# Substitutions at an antibody interface with an Enterococcus immunity protein

Our starting design was an antibody Fv, modelled against a bacteriocin immunity protein from Enterococcus. It sat across a helical surface and an adjoining loop, with the heavy chain making most of the contact.

The target: MSDLKWYAGGAERKKEAMKLIESLMAELPNEAHLEPLRKMLVSYHEELMKEQSAIPYILSRFNIEVSKVLLDHGITLSEKPAEQLKELSRLSNIRYGY

The starting design: VH: QVQLQESGPGLVKPSETLSLTCTVSGFSISFQLWHWVRQAPGKGLEWLGVIVHDVAMKYNTPFTSRLTISVDTSKNQFSLKLSSVTAADTAVYYCARQKYLYFAHWGQGTLVTVSS VL: EIVLTQSPDFQSVTPKEKVTITCRASQSIGSDLHWYQQKPDQSPKLLIKHSDTLQSGIPSRFSGSGSGTDFTLTINSLEAEDAATYYCQQNLNYRVTFGQGTKLEIK

Here is the predicted structure of the unmutated complex.
């Protein structure tokens, strides 16, 4: 596996992922029942920013962890935030080298 | 507007697997809470389970060994499989979308009869 | 598991009368109790959300109240079209339960 391809794709994924998370947090209503989701998004934003783990690893956990937060806290999303989550989840599936 | 439609065989033989699909239109299935609820003839509503994005699910306790709920995002559908059915599984099956903590959107329901 | 117990199971009611249906939860659920109407051969229809908030499009003769463990659905002047089965529902800890239902018939 090439570390250079990983970082090149990872750097672009990081930039786009952080931008989508910021947009999503701005779209969420300031309501108490959404706080678990907001905290999770902040945590992922910080993790991406600091790169304490490889970017592909951070993104690969996102779909599972956000789905568990939604289920465990009964959080339902309006159409706009749900579309933004869908767009963010697509970033975890983009393949390098294409 | 959001519409849900159940589909699948109306007759299933005992010991076989009941399989239903809910087709969602007017809304993306991703990152929403999708439920199955059933109602035996003349009986009350019975919750079966919930799924989010094919990776997070909870099943009602009596069904944990027999029930599988899954999502196919490419078809905007989610599905129910209930194995080893008996006459007690004869019911109208509904799919529903959770909004906050309640169900604002329901399918029309489909009757499944378990009979030889 | 949170058990919801409705009362009565069945009630035959004269048009224009006030009808009260109760739902009791086996433990406190705050105000997160929801009510549905189901007519024969139809899907359930949301009437009241969060104990007391009327769903859009529902006639104002329907109202809800209660918190904690005791909840009430009221129909203030029953109309013939209100003949149906009524269910309460909760979703605390994201395990859904329904009350057993209350069937209303019109005399």
């Amino acid at each position: 596996m090439s570390d250079l391809k990983w970082y090149a794709g990872g750097a672009e994924r990081k930039k786009e992922a952080m931008k989508l998370i910021e947009s999503l947090m701005a779209e969420l209503p300031n309501e108490a029942h959404l706080e678990p989701l907001r905290k999770m998004l902040v945590s992922y934003h910080e993790e991406l920013m600091k790169e304490q783990s490889a970017i592909p690893y951070i993104l690969s956990r996102f779909n599972i962890e956000v789905s568990k937060v939604l289920l465990d806290h009964g959080i339902t999303l309006s159409e706009k935030p749900a579309e933004q989550l869908k767009e963010l989840s697509r970033l975890s599936n983009i393949r390098y080298g294409y | 507007q959001v519409q849900l439609q159940e589909s699948g065989p109306g007759l299933v033989k005992p010991s076989e697997t009941l399989s239903l699909t809910c087709t969602v239109s007017g809304f993306s299935i991703s990152f929403q809470l999708w439920h199955w609820v059933r109602q035996a003839p003349g009986k009350g509503l019975e919750w079966l389970g919930v799924i989010v994005h094919d990776v997070a699910m909870k099943y009602n306790t009596p069904f944990t060994s027999r029930l599988t709920i899954s999502v196919d995002t490419s078809k905007n559908q989610f599905s129910l499989k209930l194995s080893s059915v008996t006459a007690a599984d004869t019911a109208v099956y509904y799919c529903a979308r959770q909004k906050y903590l309640y169900f604002a959107h329901w399918g029309q329901g489909t009757l499944v009869t378990v009979s030889s | 598991e949170i058990v919801l117990t409705q009362s009565p199971d069945f009630q035959s009611v004269t048009p224009k009368e006030k009808v009260t249906i109760t739902c009791r939860a086996s433990q406190s659920i705050g105000s997160d109790l929801h009510w549905y109407q189901q007519k024969p051969d139809q899907s359930p229809k949301l009437l009241i959300k969060h104990s007391d908030t009327l769903q859009s499009g529902i006639p104002s003769r329907f109202s809800g109240s209660g918190s904690g463990t005791d909840f009430t659905l009221t129909i203030n002047s029953l109309e013939a079209e209100d003949a149906a089965t009524y269910y309460c529902q909760q979703n605390l800890n994201y395990r859904v339960t329904f009350g057993q239902g209350t069937k209303l018939e019109i005399k």

Every structure here came from a model, and every effect on binding was predicted from those structures rather than measured. I'll mark binder residues HC or LC, for heavy or light chain, so unmarked residues belong to the target. Numbering is sequential along each chain and follows no antibody scheme.

In CDR-H1, HC F31 lay against V66, L70, L85, K86 and S89, while CDR-H2 covered the helical stretch from I64 to L71. The target's loop, G74 to S78, met HC Q32, HC L33, HC Q98 and HC Y100. From the light chain, LC Y94 reached D72, H73 and G74.

Each variant was built on, and compared with, the best design up to that point, which I'll call the reference.

## 1. HC V52Q + HC K99H

HC V52, in CDR-H2, rested on S67, L70 and L71, while HC K99, in CDR-H3, only grazed T76. The way I read the prediction, changing them to glutamine and histidine was a large loss for binding.

The model could not place this variant reliably. A polar glutamine may have suited the two leucines poorly, but I couldn't separate the substitutions, and neither was kept.

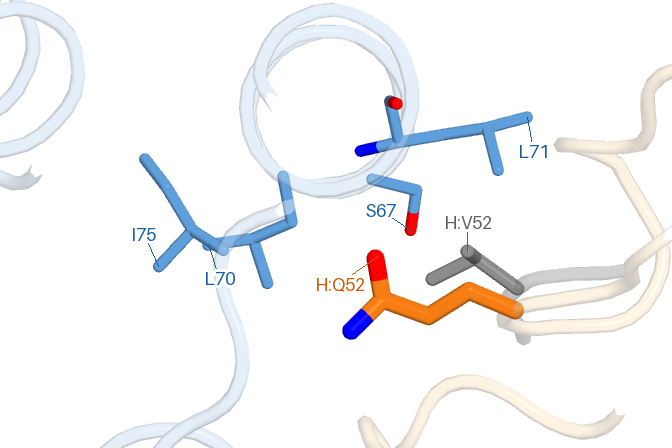
HC V52Q near S67, L70, L71 and I75, with the old side chain gray, the new one orange and target residues blue. Throughout, dashed lines are the polar contacts of just the one model drawn; the text counts only contacts that most of the models share.

## 2. HC Y100D + HC L101R

In CDR-H3, HC Y100 made a backbone hydrogen bond to T76, and HC L101 had no consistent partner. Following their change to aspartate and arginine, the target was predicted to be bound far better than by the reference.

HC D100 kept the backbone bond and HC R101 found no regular contact, so the contacts didn't explain the gain. The pair went forward together in the new reference.

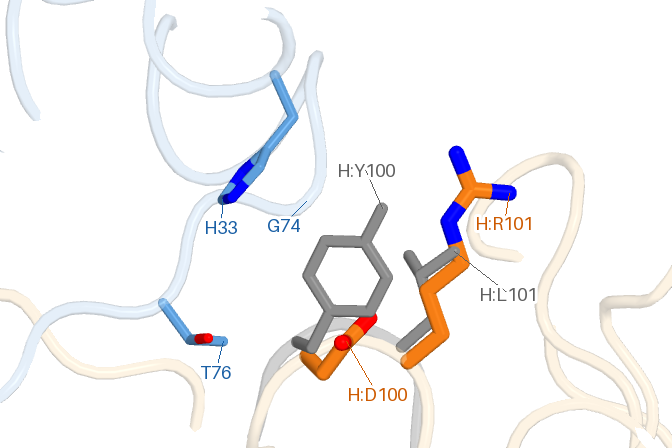
HC Y100D + HC L101R with target residues H33, G74 and T76.

## 3. HC A56D

HC A56, in CDR-H2, was tucked against S67, K68 and L71. When aspartate was introduced there, predicted binding weakened.

Of those partners, HC D56 kept only L71. Elsewhere, HC Q98 left T76, and LC Y94 lost D72 and its bond to H73. HC L33 and LC Y94 picked up L71, and HC R101 bonded to the H73 backbone. I suspect that a larger, charged group so close to the helix shifted the whole fit. Alanine stayed.

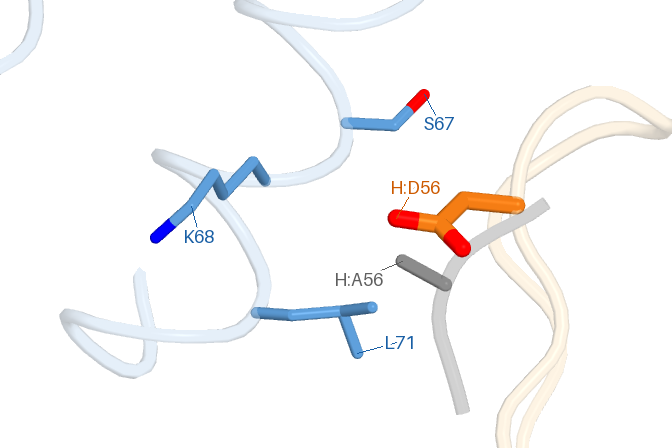
HC A56D beside S67, K68 and L71.

## 4. HC A56K

Now take the opposite charge, a lysine, in place of that same alanine against S67, K68 and L71. So, this variant versus the reference: the variant bound far more weakly in the prediction.

HC K56 touched S67 and K68 but lost L71, and HC L33 came away from G74. Repulsion from K68 may have contributed, though with both charges faring poorly, the simpler inference was that the site needed something small and neutral. Alanine stayed again.

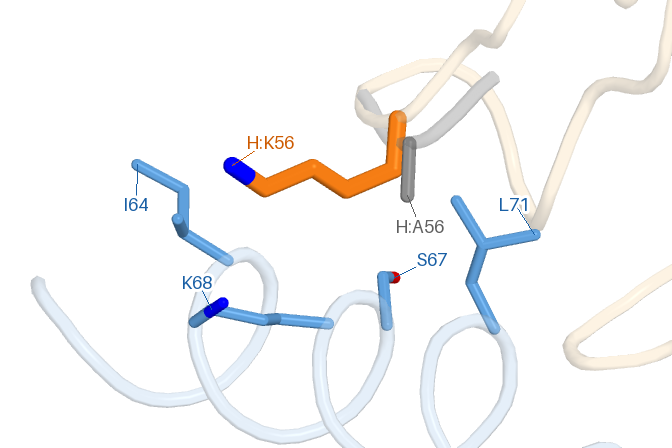
HC A56K beside I64, S67, K68 and L71.

## 5. LC Y94M

Over in CDR-L3, LC Y94 lay along D72, H73 and G74 and hydrogen-bonded to the H73 backbone. Binding-wise, the methionine variant was predicted to be improved.

LC M94 settled against L71 and G74, and HC R101 now bonded to the H73 backbone. A flexible, nonpolar side chain plausibly suited the leucine, while arginine took over the polar role. This became the reference.

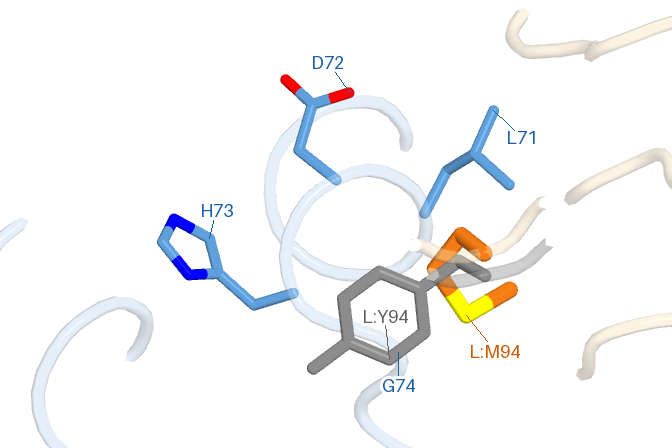
LC Y94M with L71, D72, H73 and G74.

## 6. HC Q98S

HC Q98, in CDR-H3, leaned on T76 in the target's loop. As I see it, shortening it to serine was a heavy loss for predicted binding.

HC S98 hardly reached T76. HC K99 moved onto that threonine, but HC F27 lost E79 and HC Q32 lost its bond to the L77 backbone. Glutamine's length probably helped seat the loop, and it was retained.

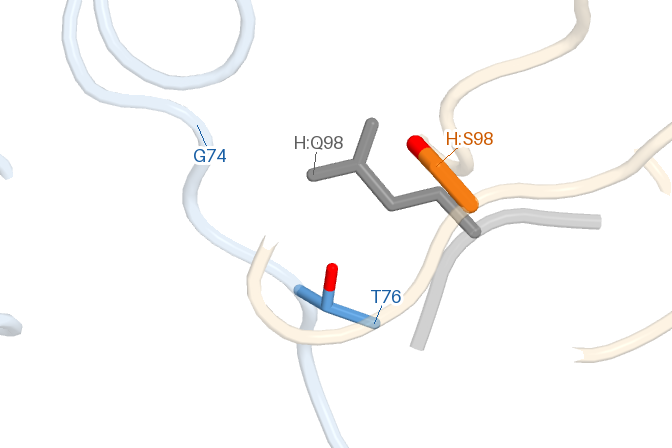
HC Q98S next to G74 and T76.

## 7. HC V50I

HC V50, in CDR-H2, touched L71. After its change to isoleucine, the target was expected to be bound about as well as by the reference.

HC I50 met the same leucine, so there seemed to be room for an extra carbon but no reward for it. The reference kept valine.

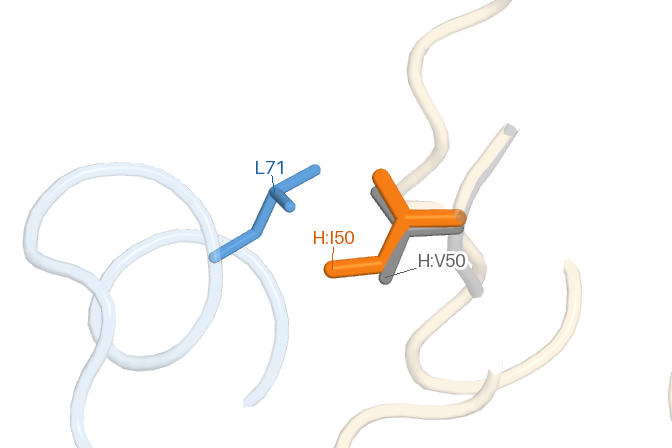
HC V50I against L71.

## 8. HC K58V

HC K58, further along CDR-H2, also lay against L71. With valine introduced here, modelled binding weakened.

HC V58 still touched L71, but HC L33 lost G74, HC V52 lost L70 and LC M94 lost L71. The long lysine may have supported the surrounding packing in a way a short, branched residue could not. It stayed in place.

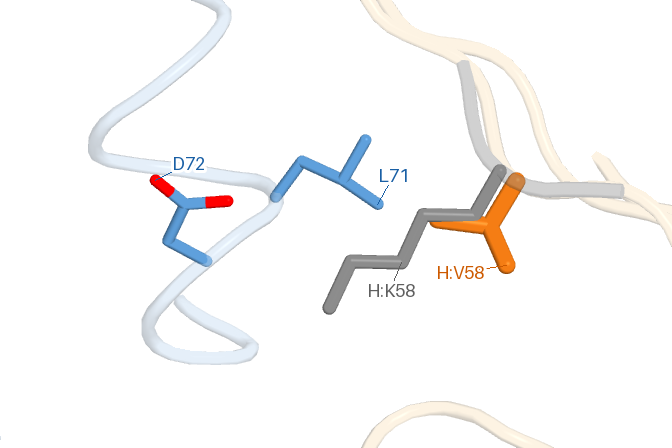
HC K58V near L71 and D72.

## 9. HC F27H + HC F31P

In CDR-H1, HC F27 rested on E79, and HC F31 nestled among V66, L70, L85, K86 and S89. So, histidine and proline versus the reference's phenylalanines: the variant's computed binding was far weaker.

HC H27 made no lasting contact, and HC P31 reached only A82 and L85. HC S30 lost K86, although HC H53 gained a hydrogen bond to S67. Taking a ring out of a hydrophobic patch was a likely cost, and proline may have bent the loop, but neither substitution was tested alone. Both were dropped.

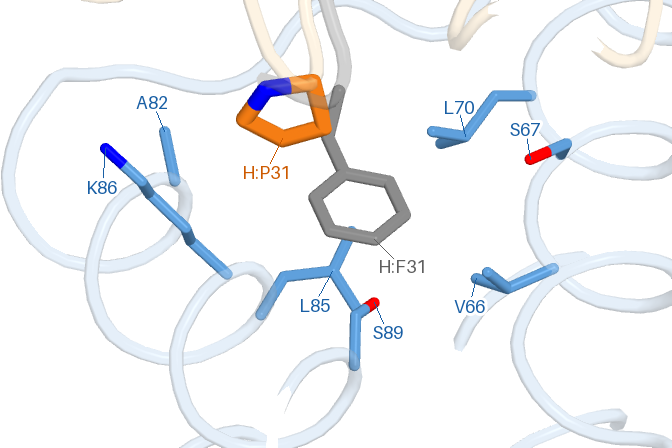
HC F31P among V66, S67, L70, A82, L85, K86 and S89.

## 10. HC Q98G

Back at HC Q98, glycine removed the side chain that had pressed on T76. In terms of binding, this variant was predicted to be severely impaired.

HC G98 scarcely brushed T76, and this time the other contacts held. Glycine may also have loosened CDR-H3, but what it shared with serine was a lack of reach. Glutamine remained.

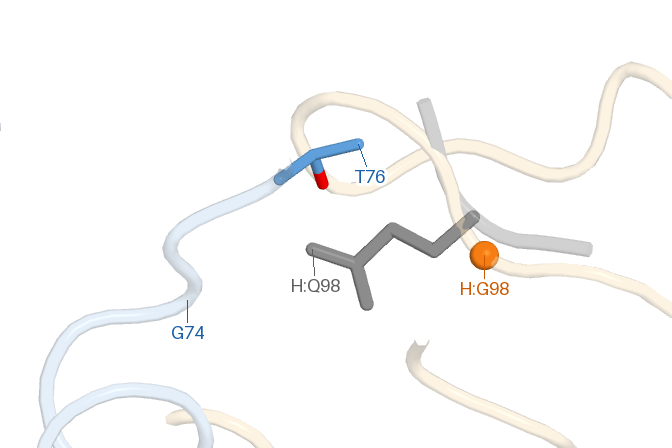
HC Q98G next to G74 and T76.

## 11. HC V50W

Here tryptophan replaced HC V50, the valine touching L71. To my eye, the prediction showed a major loss for binding.

No dependable bound arrangement emerged, so I had no new contacts to read. Since isoleucine had been tolerated, the bulky indole ring was probably more than the space could hold. The reference stood.

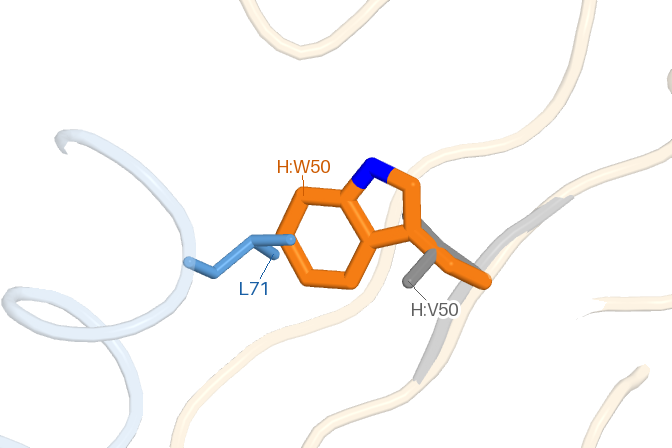
HC V50W near L71, with the variant superimposed on the earlier design's pose.

## 12. HC V52N + HC R101K

HC V52 sat on S67, L70 and L71, and HC R101 bonded to the H73 backbone. Following substitution with asparagine and lysine, the target was predicted to be bound less well than by the reference.

HC N52 touched S67 and L70 and hydrogen-bonded to S67, but gave up L71, which HC L33 picked up. HC K101 kept the bond to H73. Lost nonpolar packing at HC position 52 was a plausible cause, though this pair alone couldn't establish it. Neither went forward.

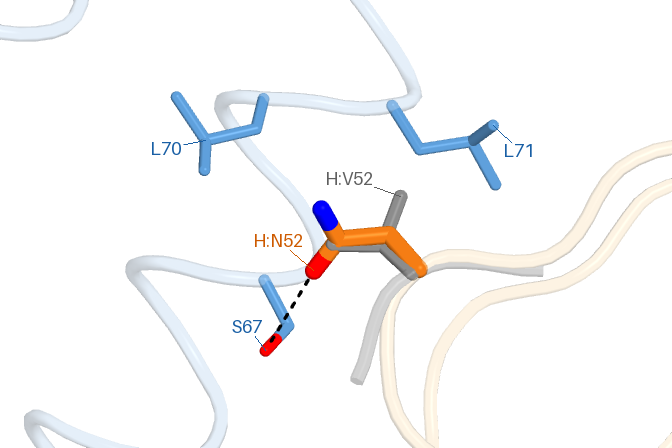
HC V52N beside S67, L70 and L71.

## 13. HC D100L

HC D100 held T76 through a backbone hydrogen bond. When leucine was put in its place, computed binding weakened.

HC L100 made the same bond, so the contacts offered no explanation. Perhaps the site favored a charged, well-solvated side chain over a greasy one. Aspartate was kept.

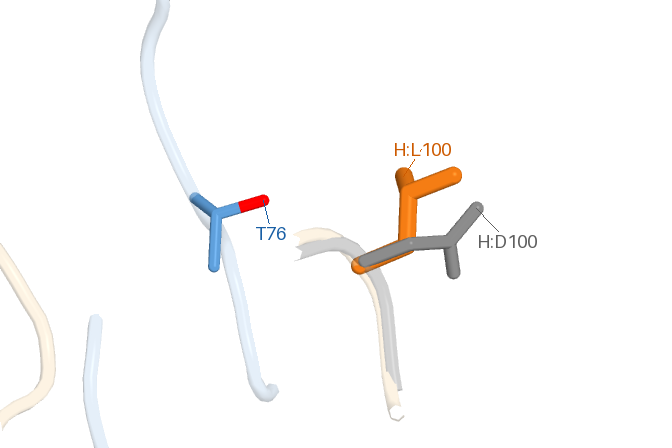
HC D100L next to T76.

## 14. HC R101K

This time lysine alone replaced HC R101, the partner of the H73 backbone. So, lysine versus the reference: the two were predicted to bind about the same.

HC K101 preserved the hydrogen bond, suggesting that either long, positive donor would serve. That also pointed to HC V52N as the source of the loss in variant 12. Arginine stayed.

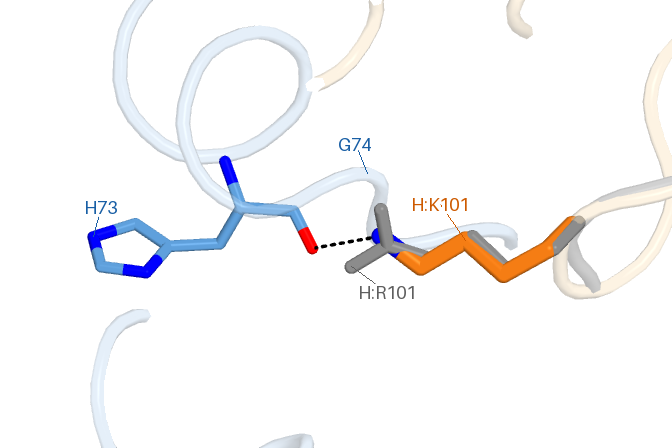
HC R101K with H73 and G74.

## 15. HC H53N

HC H53, in CDR-H2, rested against N63. As for binding, the asparagine variant was improved in the model.

HC N53 hydrogen-bonded to N63 and S67, while HC V52 slipped off L70. A compact amide can both donate and accept hydrogen bonds, which probably suited these polar residues a helical turn apart. This became the reference.

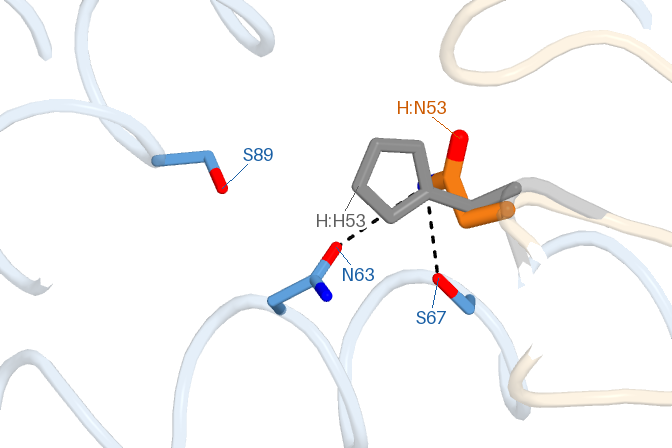
HC H53N with N63, S67 and S89.

## 16. HC V55S + HC M57F

Still in CDR-H2, HC V55 touched I64 and HC M57 only skimmed L71. The way I see it, changing them to serine and phenylalanine was a non-event for predicted binding.

HC S55 still met I64, HC F57 stayed at the fringe of L71, and HC V52 lost L71. Both positions may have been tolerant, although opposing effects could have cancelled. The pair was not adopted.

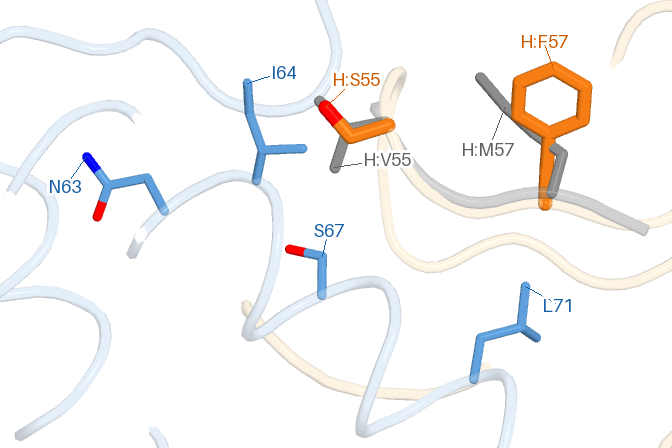
HC V55S + HC M57F near N63, I64, S67 and L71.

## 17. HC Q32Y

HC Q32, in CDR-H1, hydrogen-bonded to the L77 backbone. Following the switch to tyrosine, the target was expected to be held about as well as by the reference.

HC Y32 kept that bond and added contact with A82, while HC L33 traded L70 for L71. Apparently either side chain could satisfy the backbone, and the extra contact brought no net benefit. Glutamine was retained.

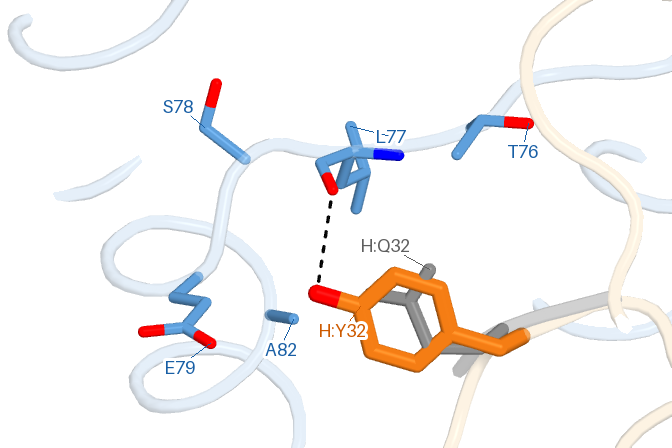
HC Q32Y alongside T76, L77, S78, E79 and A82.

## 18. HC V50L

HC V50 was still in contact with L71. When leucine was introduced there, predicted binding stayed about the same.

HC L50 met L71, which gained contact with HC K58 and lost it with LC M94. Taken with isoleucine and tryptophan, this suggested a site that accepted modest aliphatic side chains but had a size limit. Valine stayed.

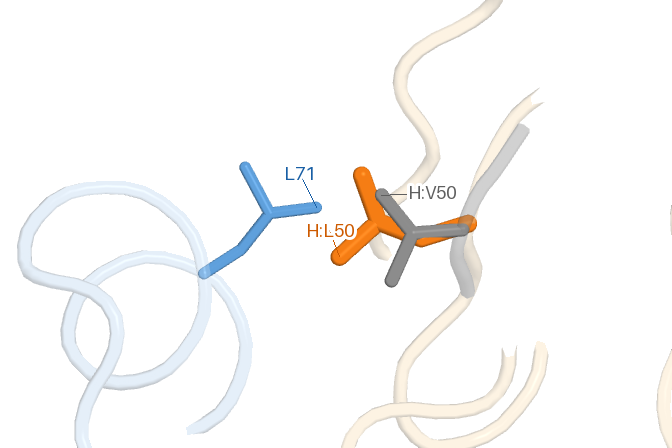
HC V50L against L71.

## The resulting design and what the target wanted

The best design overall was variant 15, carrying HC H53N + HC Y100D + HC L101R + LC Y94M. It was predicted to bind far better than the starting design, and its interface was modelled with confidence.

Its sequence: VH: QVQLQESGPGLVKPSETLSLTCTVSGFSISFQLWHWVRQAPGKGLEWLGVIVNDVAMKYNTPFTSRLTISVDTSKNQFSLKLSSVTAADTAVYYCARQKDRYFAHWGQGTLVTVSS VL: EIVLTQSPDFQSVTPKEKVTITCRASQSIGSDLHWYQQKPDQSPKLLIKHSDTLQSGIPSRFSGSGSGTDFTLTINSLEAEDAATYYCQQNLNMRVTFGQGTKLEIK

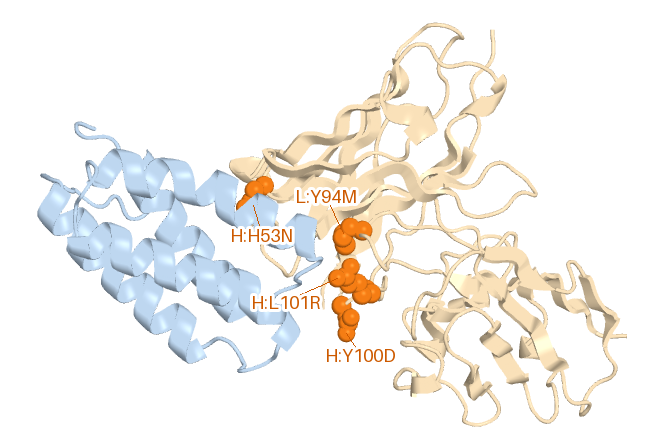
The whole final complex, with the target pale blue, the binder pale orange and side chains that differ from the start as orange spheres.

So what should you take away? On the helices, the predictions favored closely fitted nonpolar packing. HC F31 covered the patch around V66, L70 and L85, while HC V50, HC V52, HC A56 and LC M94 surrounded L71. Valine, isoleucine and leucine all served at HC position 50, and methionine outdid tyrosine at LC position 94. Lysine was preferred to valine at HC position 58, though its own contact with L71 came and went.

At the polar sites, the predictions favored hydrogen bonding and sufficient reach. That meant asparagine at HC position 53 for N63 and S67, glutamine or tyrosine at HC position 32 for the L77 backbone, and arginine or lysine at HC position 101 for the H73 backbone. Beside T76, they favored the long HC Q98 and, for reasons the contacts left open, the acidic HC D100.

Finally, they argued against tryptophan at HC position 50, polar amides at HC position 52, larger charged residues at HC position 56, very short residues at HC position 98 and leucine at HC position 100. They also disfavored exchanging the CDR-H1 phenylalanines together for histidine and proline.